Engineer: The binder covers a patch of strands and adjoining loops on our target, the chemotaxis protein CheW from Bacillota.

The target sequence is: MGKEREEDIVLEDEEKGMYLTFELAHEYYGLWIGYVTEIIGILPFTEVPELPDYVRGIFNLRGRIIPLMDMRLRFKKEFVDYDERTCVIVIDVLDNTVGLIVDSVSEVVSFDEDDIIDQPMLSSEYSNQFIKSIGKVGDEVKLLLDCDRLLASQTIGILNTEKE

The starting minibinder, of 82 residues, is: GPLPASVAVFVLKARSRREARRELERLSAEFGVDYLPVRLGDDDDDDEEGVYLLLPPESALPRLSESQQRFAREAYAAFAAQ

This is the structural model for those sequences.
């Protein structure tokens, strides 16, 4: 088998411990900064019928058609109407580009290795399947997302087809 | 009212500081916003690659959502340039 991966330079990834933090229903989450391409306000979008409720639709981002995922609905939380605080975090994961609708964005936080704690599942909440670890910031904690699991839906893949 | 579509906070991954400046200038011209770069994770490891937040200046903040305004201000506080 090819061994090209062994020759890859392990770049010192200054973003390795950096997360964009955001809020959903008074809970705070972190998203690895390496996935994020931009943060925008909520924009008009086109609803697409027969999709899961958490796929609110698609919008045109400078010529690219991007699906929108409502993170409250993805985590089976109560939907709230969007307002002036609502943000869309545009991420790119394994050739899938998705806009994540969140209640608000907060800051970029750097976690040292000791500040990230892999935890066993502490509850049976539906959202826990999308949480990879816990990041500590002072007296607060951030629930760090597993974006691969978050975007594993076949619906997202279909909407993000490579055809244009 | 609807949020301004033309003003965004960008996360730019660049292979060098020169590439980052070129991209900053291009995006600033495209959107008519003089974005300010903030390099993330700038310890003593000054290699060619870097991650930047491209933040709108104070003069552009009224065009952003309240959440984006708070994000920009906190990013400046945490990652002050230079």
């Amino acid at each position: 088998m090819g061994k090209e991966r062994e020759e890859d330079i392990v770049l010192e990834d200054e973003e390795k411990g950096m997360y964009l933090t955001f809020e959903l229903a008074h809970e705070y989450y972190g998203l690895w900064i390496g996935y994020v391409t931009e943060i925008i306000g909520i924009l008009p979008f086109t609803e697409v019928p027969e999709l899961p409720d958490y796929v609110r639709g698609i919008f045109n981002l400078r010529g690219r058609i991007i699906p929108l995922m409502d993170m409250r609905l993805r985590f089976k939380k109560e939907f709230v109407d969007y307002d002036e605080r609502t943000c869309v975090i545009v991420i790119d994961v394994l050739d899938n580009t998705v806009g994540l609708i969140v209640d608000s964005v907060s800051e970029v936080v750097s976690f040292d290795e000791d500040d990230i704690i892999d935890q066993p599942m502490l509850s049976s909440e539906y959202s826990n399947q999308f949480i990879k670890s816990i990041g500590k910031v002072g007296d607060e904690v951030k629930l760090l997302l597993d974006c691969d699991r978050l975007l594993a839906s076949q619906t997202i893949g279909i909407l993000n087809t490579e055809k244009e | 009212g609807p949020l301004p579509a033309s003003v965004a906070v960008f996360v730019l991954k660049a292979r060098s500081r020169r590439e980052a400046r070129r991209e900053l200038e291009r995006l600033s011209a495209e959107f008519g916003v003089d974005y300010l770069p903030v390099r993330l994770g700038d310890d003593d490891d000054d290699d060619e690659e870097g991650v930047y937040l491209l933040l709108p200046p104070e003069s552009a903040l009224p065009r952003l959502s309240e959440s984006q305004q708070r994000f920009a201000r906190e990013a400046y506080a945490a990652f002050a340039a230079q």

Analyst: Every structure and binding effect here is computed, not measured. Each round compares one binder substitution with the template, the best design so far.

Engineer: Phe71, on binder helix 3, rests against target Leu20, Ile39 and Val105 through Val108. Does F71Q undermine what the template does well?

Analyst: Yes, predicted binding is far worse, and the variant has no reliable placement. Polar glutamine probably cannot replace an aromatic ring in this largely hydrophobic patch.

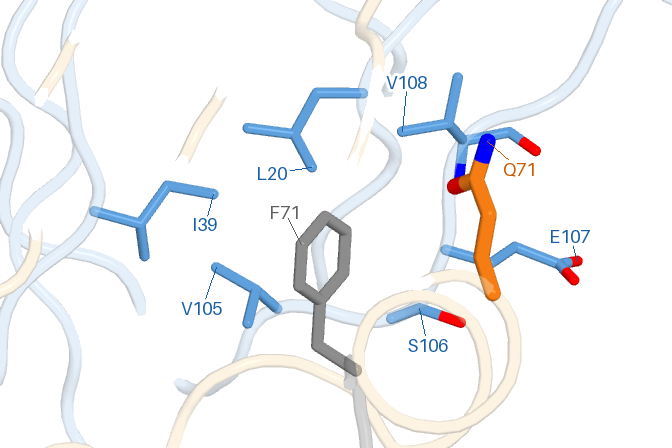
F71Q is overlaid on the template's pose, with the old side chain gray, the new one orange, and target Leu20, Ile39 and Val105 through Val108 blue. Throughout, dashed lines are the polar contacts of just the one model drawn; only those that persist from model to model count as bonds in the text.

Engineer: Arg39, on binder strand 2, grazes target Glu14. Does R39M cost us anything?

Analyst: Yes, some predicted binding is lost. Methionine finds no lasting contact, and removing the positive charge may forfeit a weak attraction to Glu14.

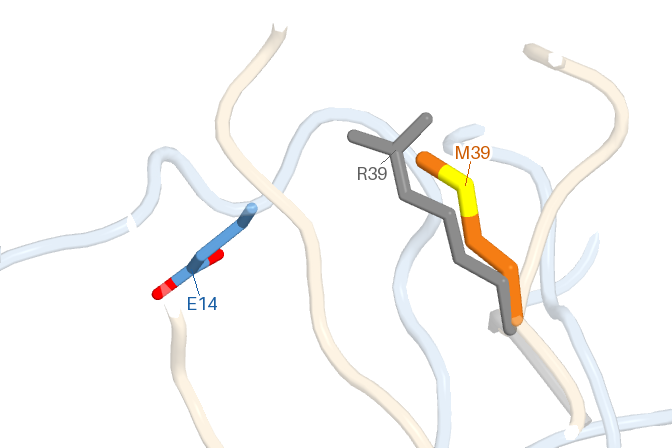
R39M is shown with target Glu14.

Engineer: Phe79, on binder helix 3, leans on target Val108. Is the F79T variant going to bind worse?

Analyst: Yes, it is expected to. Threonine makes no stable contact, and binder Phe71 also loses Val108. New packing elsewhere, against target Glu14 and Met18, apparently cannot compensate.

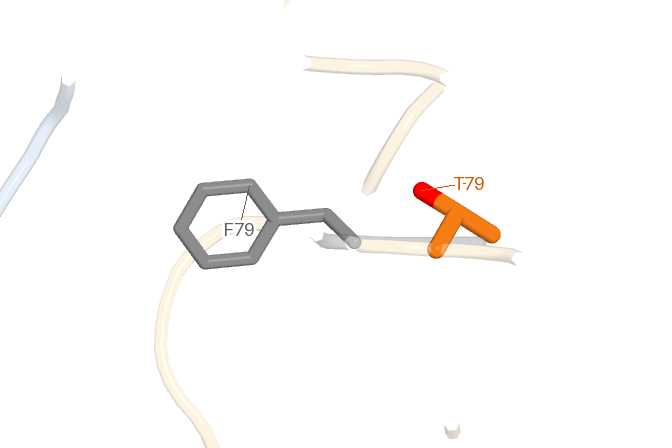
F79T is shown with the template overlaid on the new pose.

Engineer: Leu3, in a binder loop, has no regular partner on the target. True or false: L3F changes binding very little.

Analyst: True, as modelled. The ring only brushes target Leu43, probably burying too little surface to matter. The template stays.

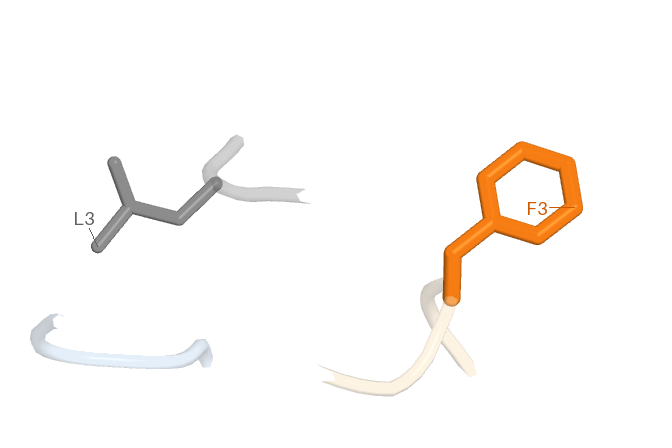
L3F is shown with the template overlaid on the new pose.

Engineer: Ser67, on binder helix 3, sits against target Arg85 and Ser104 and hydrogen-bonds to the Val105 backbone. How does S67A affect the favourability of binding?

Analyst: It goes down in the prediction. Alanine keeps only the Arg85 contact, so losing the hydroxyl and its hydrogen bond may be costly when nothing nearby replaces them.

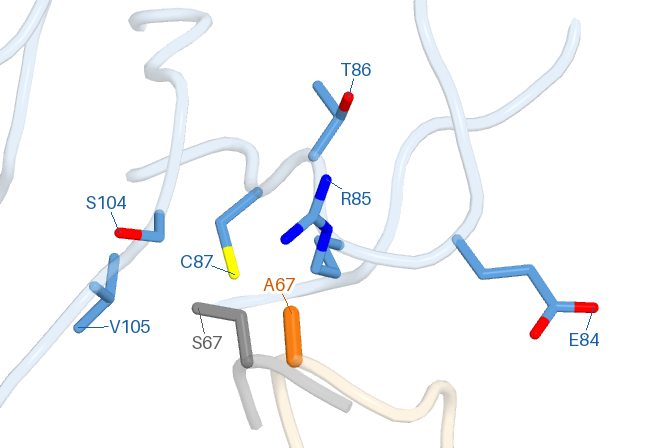
S67A is shown with target Glu84 through Cys87, Ser104 and Val105.

Engineer: Glu49, in a binder loop, just reaches target Glu14. Does the design bind better with E49Q?

Analyst: No, predicted binding is about the same, and Glu49 stays. Glutamine skims target Leu11 and Glu14, contacts seemingly too light to count.

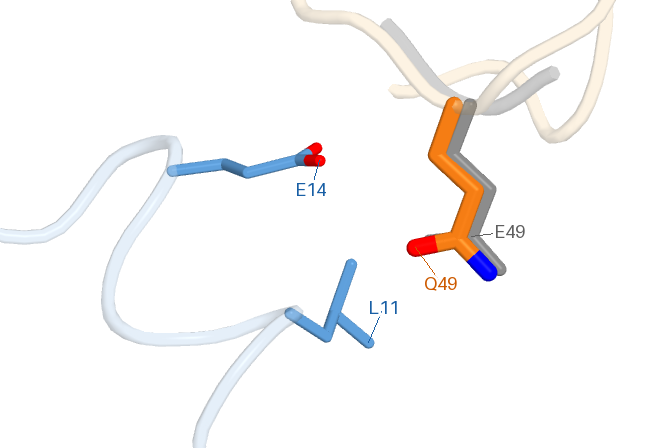
E49Q is shown with target Leu11 and Glu14.

Engineer: Glu30, on binder helix 1, lightly meets target Arg62. Does E30Y undermine the template?

Analyst: Yes, modelled binding weakens. Tyrosine meets Arg62 just as lightly but lacks the negative charge that may have attracted it.

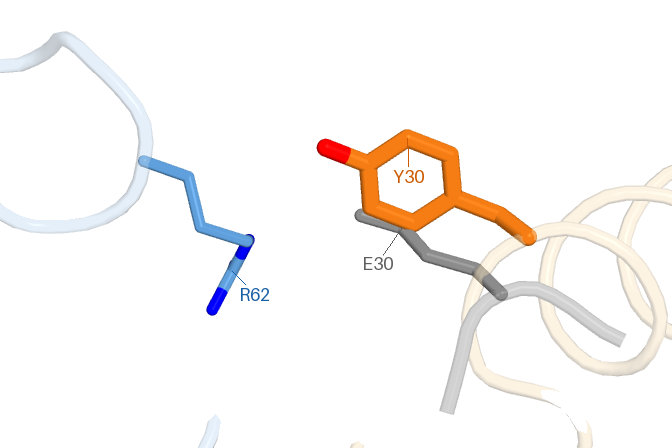
E30Y is shown with target Arg62.

Engineer: Asp45, in a binder loop, holds no consistent target contact. Does D45R cost us any binding?

Analyst: Yes, according to the prediction. Arginine finds no partner either, despite acidic target residues in the vicinity. The contacts don't explain this loss.

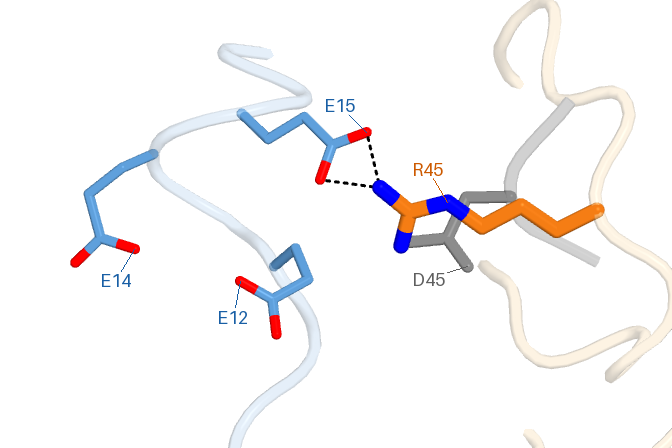
D45R is shown with target Glu12, Glu14 and Glu15.

Engineer: Val9, on binder strand 1, shares a backbone hydrogen bond with target Ile39. Will the V9Y variant bind worse?

Analyst: Yes, far worse by prediction, with no dependable bound arrangement. The long aromatic side chain may crowd the site and prevent the strands from pairing.

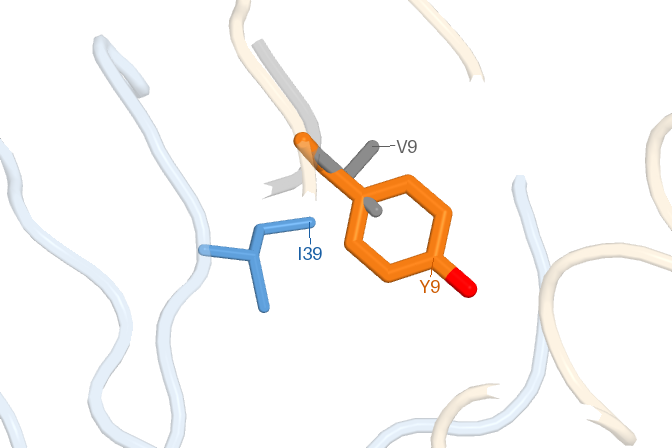
V9Y is shown with target Ile39.

Engineer: Binder Ser67 still contacts target Arg85, Ser104 and Val105. True or false: S67E changes binding very little.

Analyst: False; predicted binding deteriorates sharply, and the binder's position becomes uncertain. Although Arg85 offers an opposite charge, glutamate is probably too large and too costly to bury here.

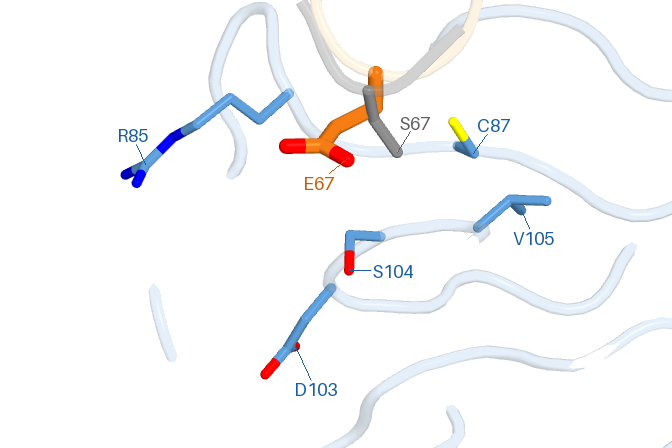
S67E is shown with target Arg85, Cys87 and Asp103 through Val105.

Engineer: Back to binder Glu30, at the fringe of target Arg62. How does E30L affect the thermodynamic favourability of binding?

Analyst: The computed favourability falls, and leucine makes no persistent contact. Both uncharged replacements fare worse, suggesting that the charge helps even without close packing.

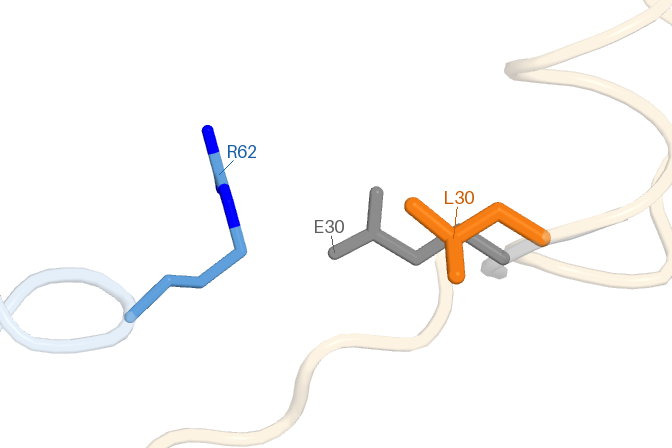
E30L is shown with target Arg62.

Engineer: Binder Arg39 still has its glancing contact with target Glu14. Is binding better with R39Y?

Analyst: No, it is predicted to be worse. Tyrosine settles on no target residue, and the binder shifts. As with methionine, the missing positive charge is a plausible cause.

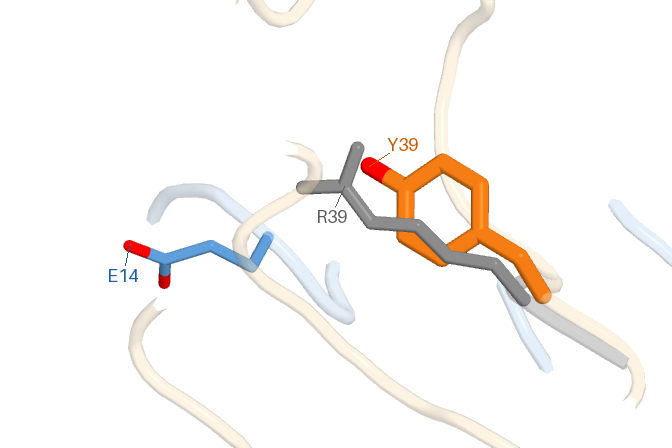
R39Y is shown with target Glu14.

Engineer: Leu53, on binder strand 3, makes marginal contact with target Val108. Does L53V undermine what already works?

Analyst: Yes, expected binding declines. Valine loses that contact, and binder Phe71 comes off target Ser106. The longer leucine may support the packing around that ring.

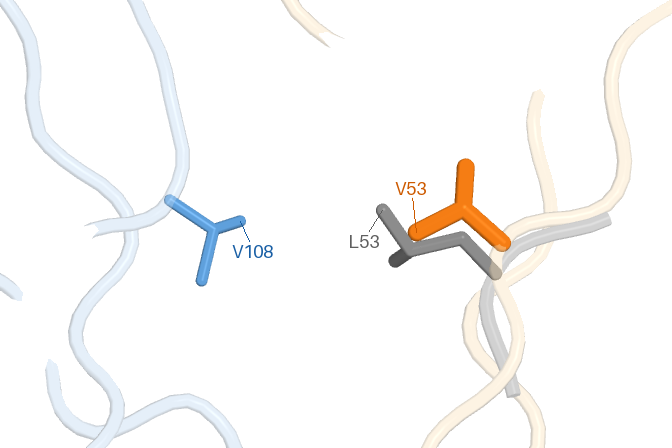
L53V is shown with target Val108.

Engineer: Arg70, on binder helix 3, lies near target Arg85, which is also positive. Does R70Y cost us anything?

Analyst: No, it gains predicted binding and becomes the template. Tyrosine lies against target Ser106. Trading repulsion for packing likely helps, even though binder Glu48 now approaches the similarly charged target Glu12.

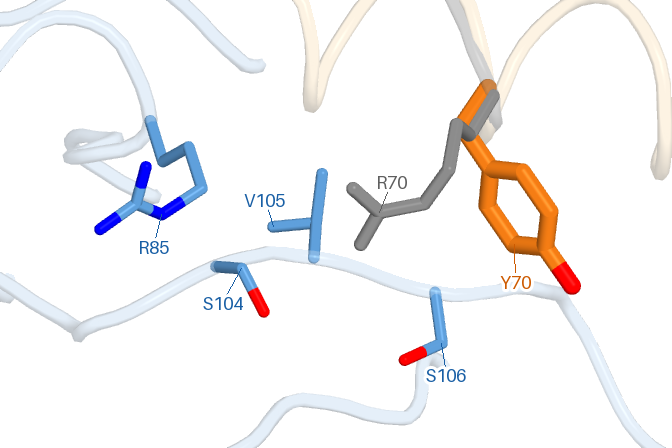
R70Y is shown with target Arg85 and Ser104 through Ser106.

Engineer: In this template, binder Val9 still pairs with the backbone of target Ile39. Is the V9I variant going to bind worse?

Analyst: No, better in the prediction, so V9I joins the template. The backbone bond is unchanged, leaving the gain unexplained by contacts. Unlike tyrosine, isoleucine keeps valine's strand-friendly beta branching and adds little bulk, which may suit the space.

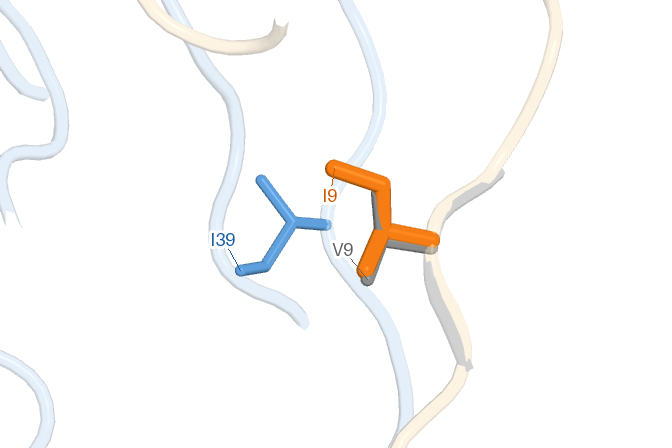
V9I is shown with target Ile39.

Engineer: Binder Ser67 now hydrogen-bonds to the backbones of target Arg85 and Val105, and nestles against Arg85 and Ser104. True or false: S67G changes binding very little.

Analyst: False; modelled binding improves, and the substitution is kept. Glycine replaces those contacts with a backbone hydrogen bond to target Glu84. Binder Ala8 gains contact with target Glu38, and binder Phe10 with target Arg62, while binder Tyr70 and Phe79 leave target Ser106 and Val108, respectively.

Having no side chain may allow a backbone approach that alanine and glutamate obstruct, though those two were tried on an earlier template.

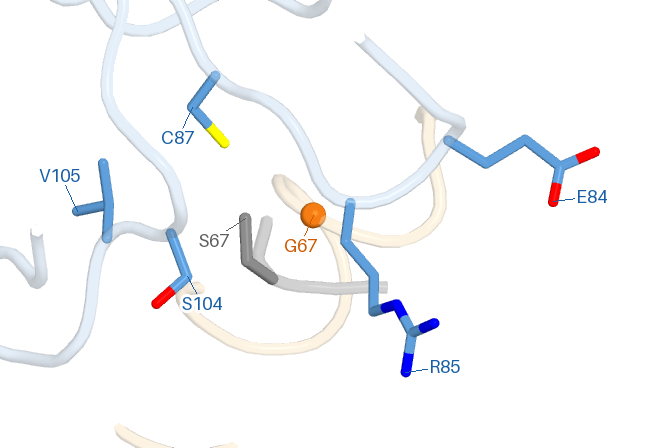
S67G is shown with target Glu84, Arg85, Cys87, Ser104 and Val105.

Engineer: Which design is best overall?

Analyst: The one carrying V9I/S67G/R70Y. It is predicted to bind far better than the start, with a confidently modelled interface.

Its sequence is: GPLPASVAIFVLKARSRREARRELERLSAEFGVDYLPVRLGDDDDDDEEGVYLLLPPESALPRLSEGQQYFAREAYAAFAAQ

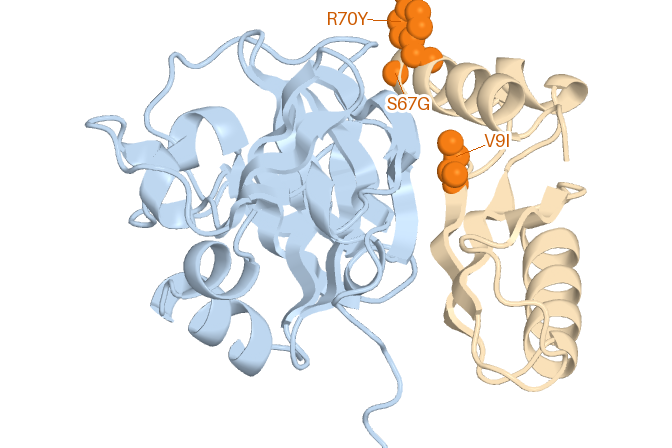
The final complex is shown with the target pale blue, the binder pale orange, and side chains that differ from the start as orange spheres.

Engineer: What does this target want from a binder?

Analyst: The predictions favor two anchors. One is strand pairing, with binder Ile9 and Val11 bonded to the backbones of target Ile39 and Thr37, and a beta-branched side chain preferred at position 9. The other is the ring of binder Phe71, set among target Leu20, Ile39 and Val105 through Val108. Binder Gln68 adds a hydrogen bond to the target's Ile39 backbone, while binder Phe10 and Phe31 cover target Arg62.

Around these, they favor glycine at binder position 67 and tyrosine over arginine at 70. Since that tyrosine's packing is absent from the final design, relief of repulsion may be its lasting contribution. They also favor keeping binder Glu30, Arg39 and Asp45 with their original charges, and Leu53 and Phe79 as large hydrophobics, however slight their contacts look.

They disfavor a polar replacement for binder Phe71, a bulky ring at position 9, and alanine or especially glutamate at 67.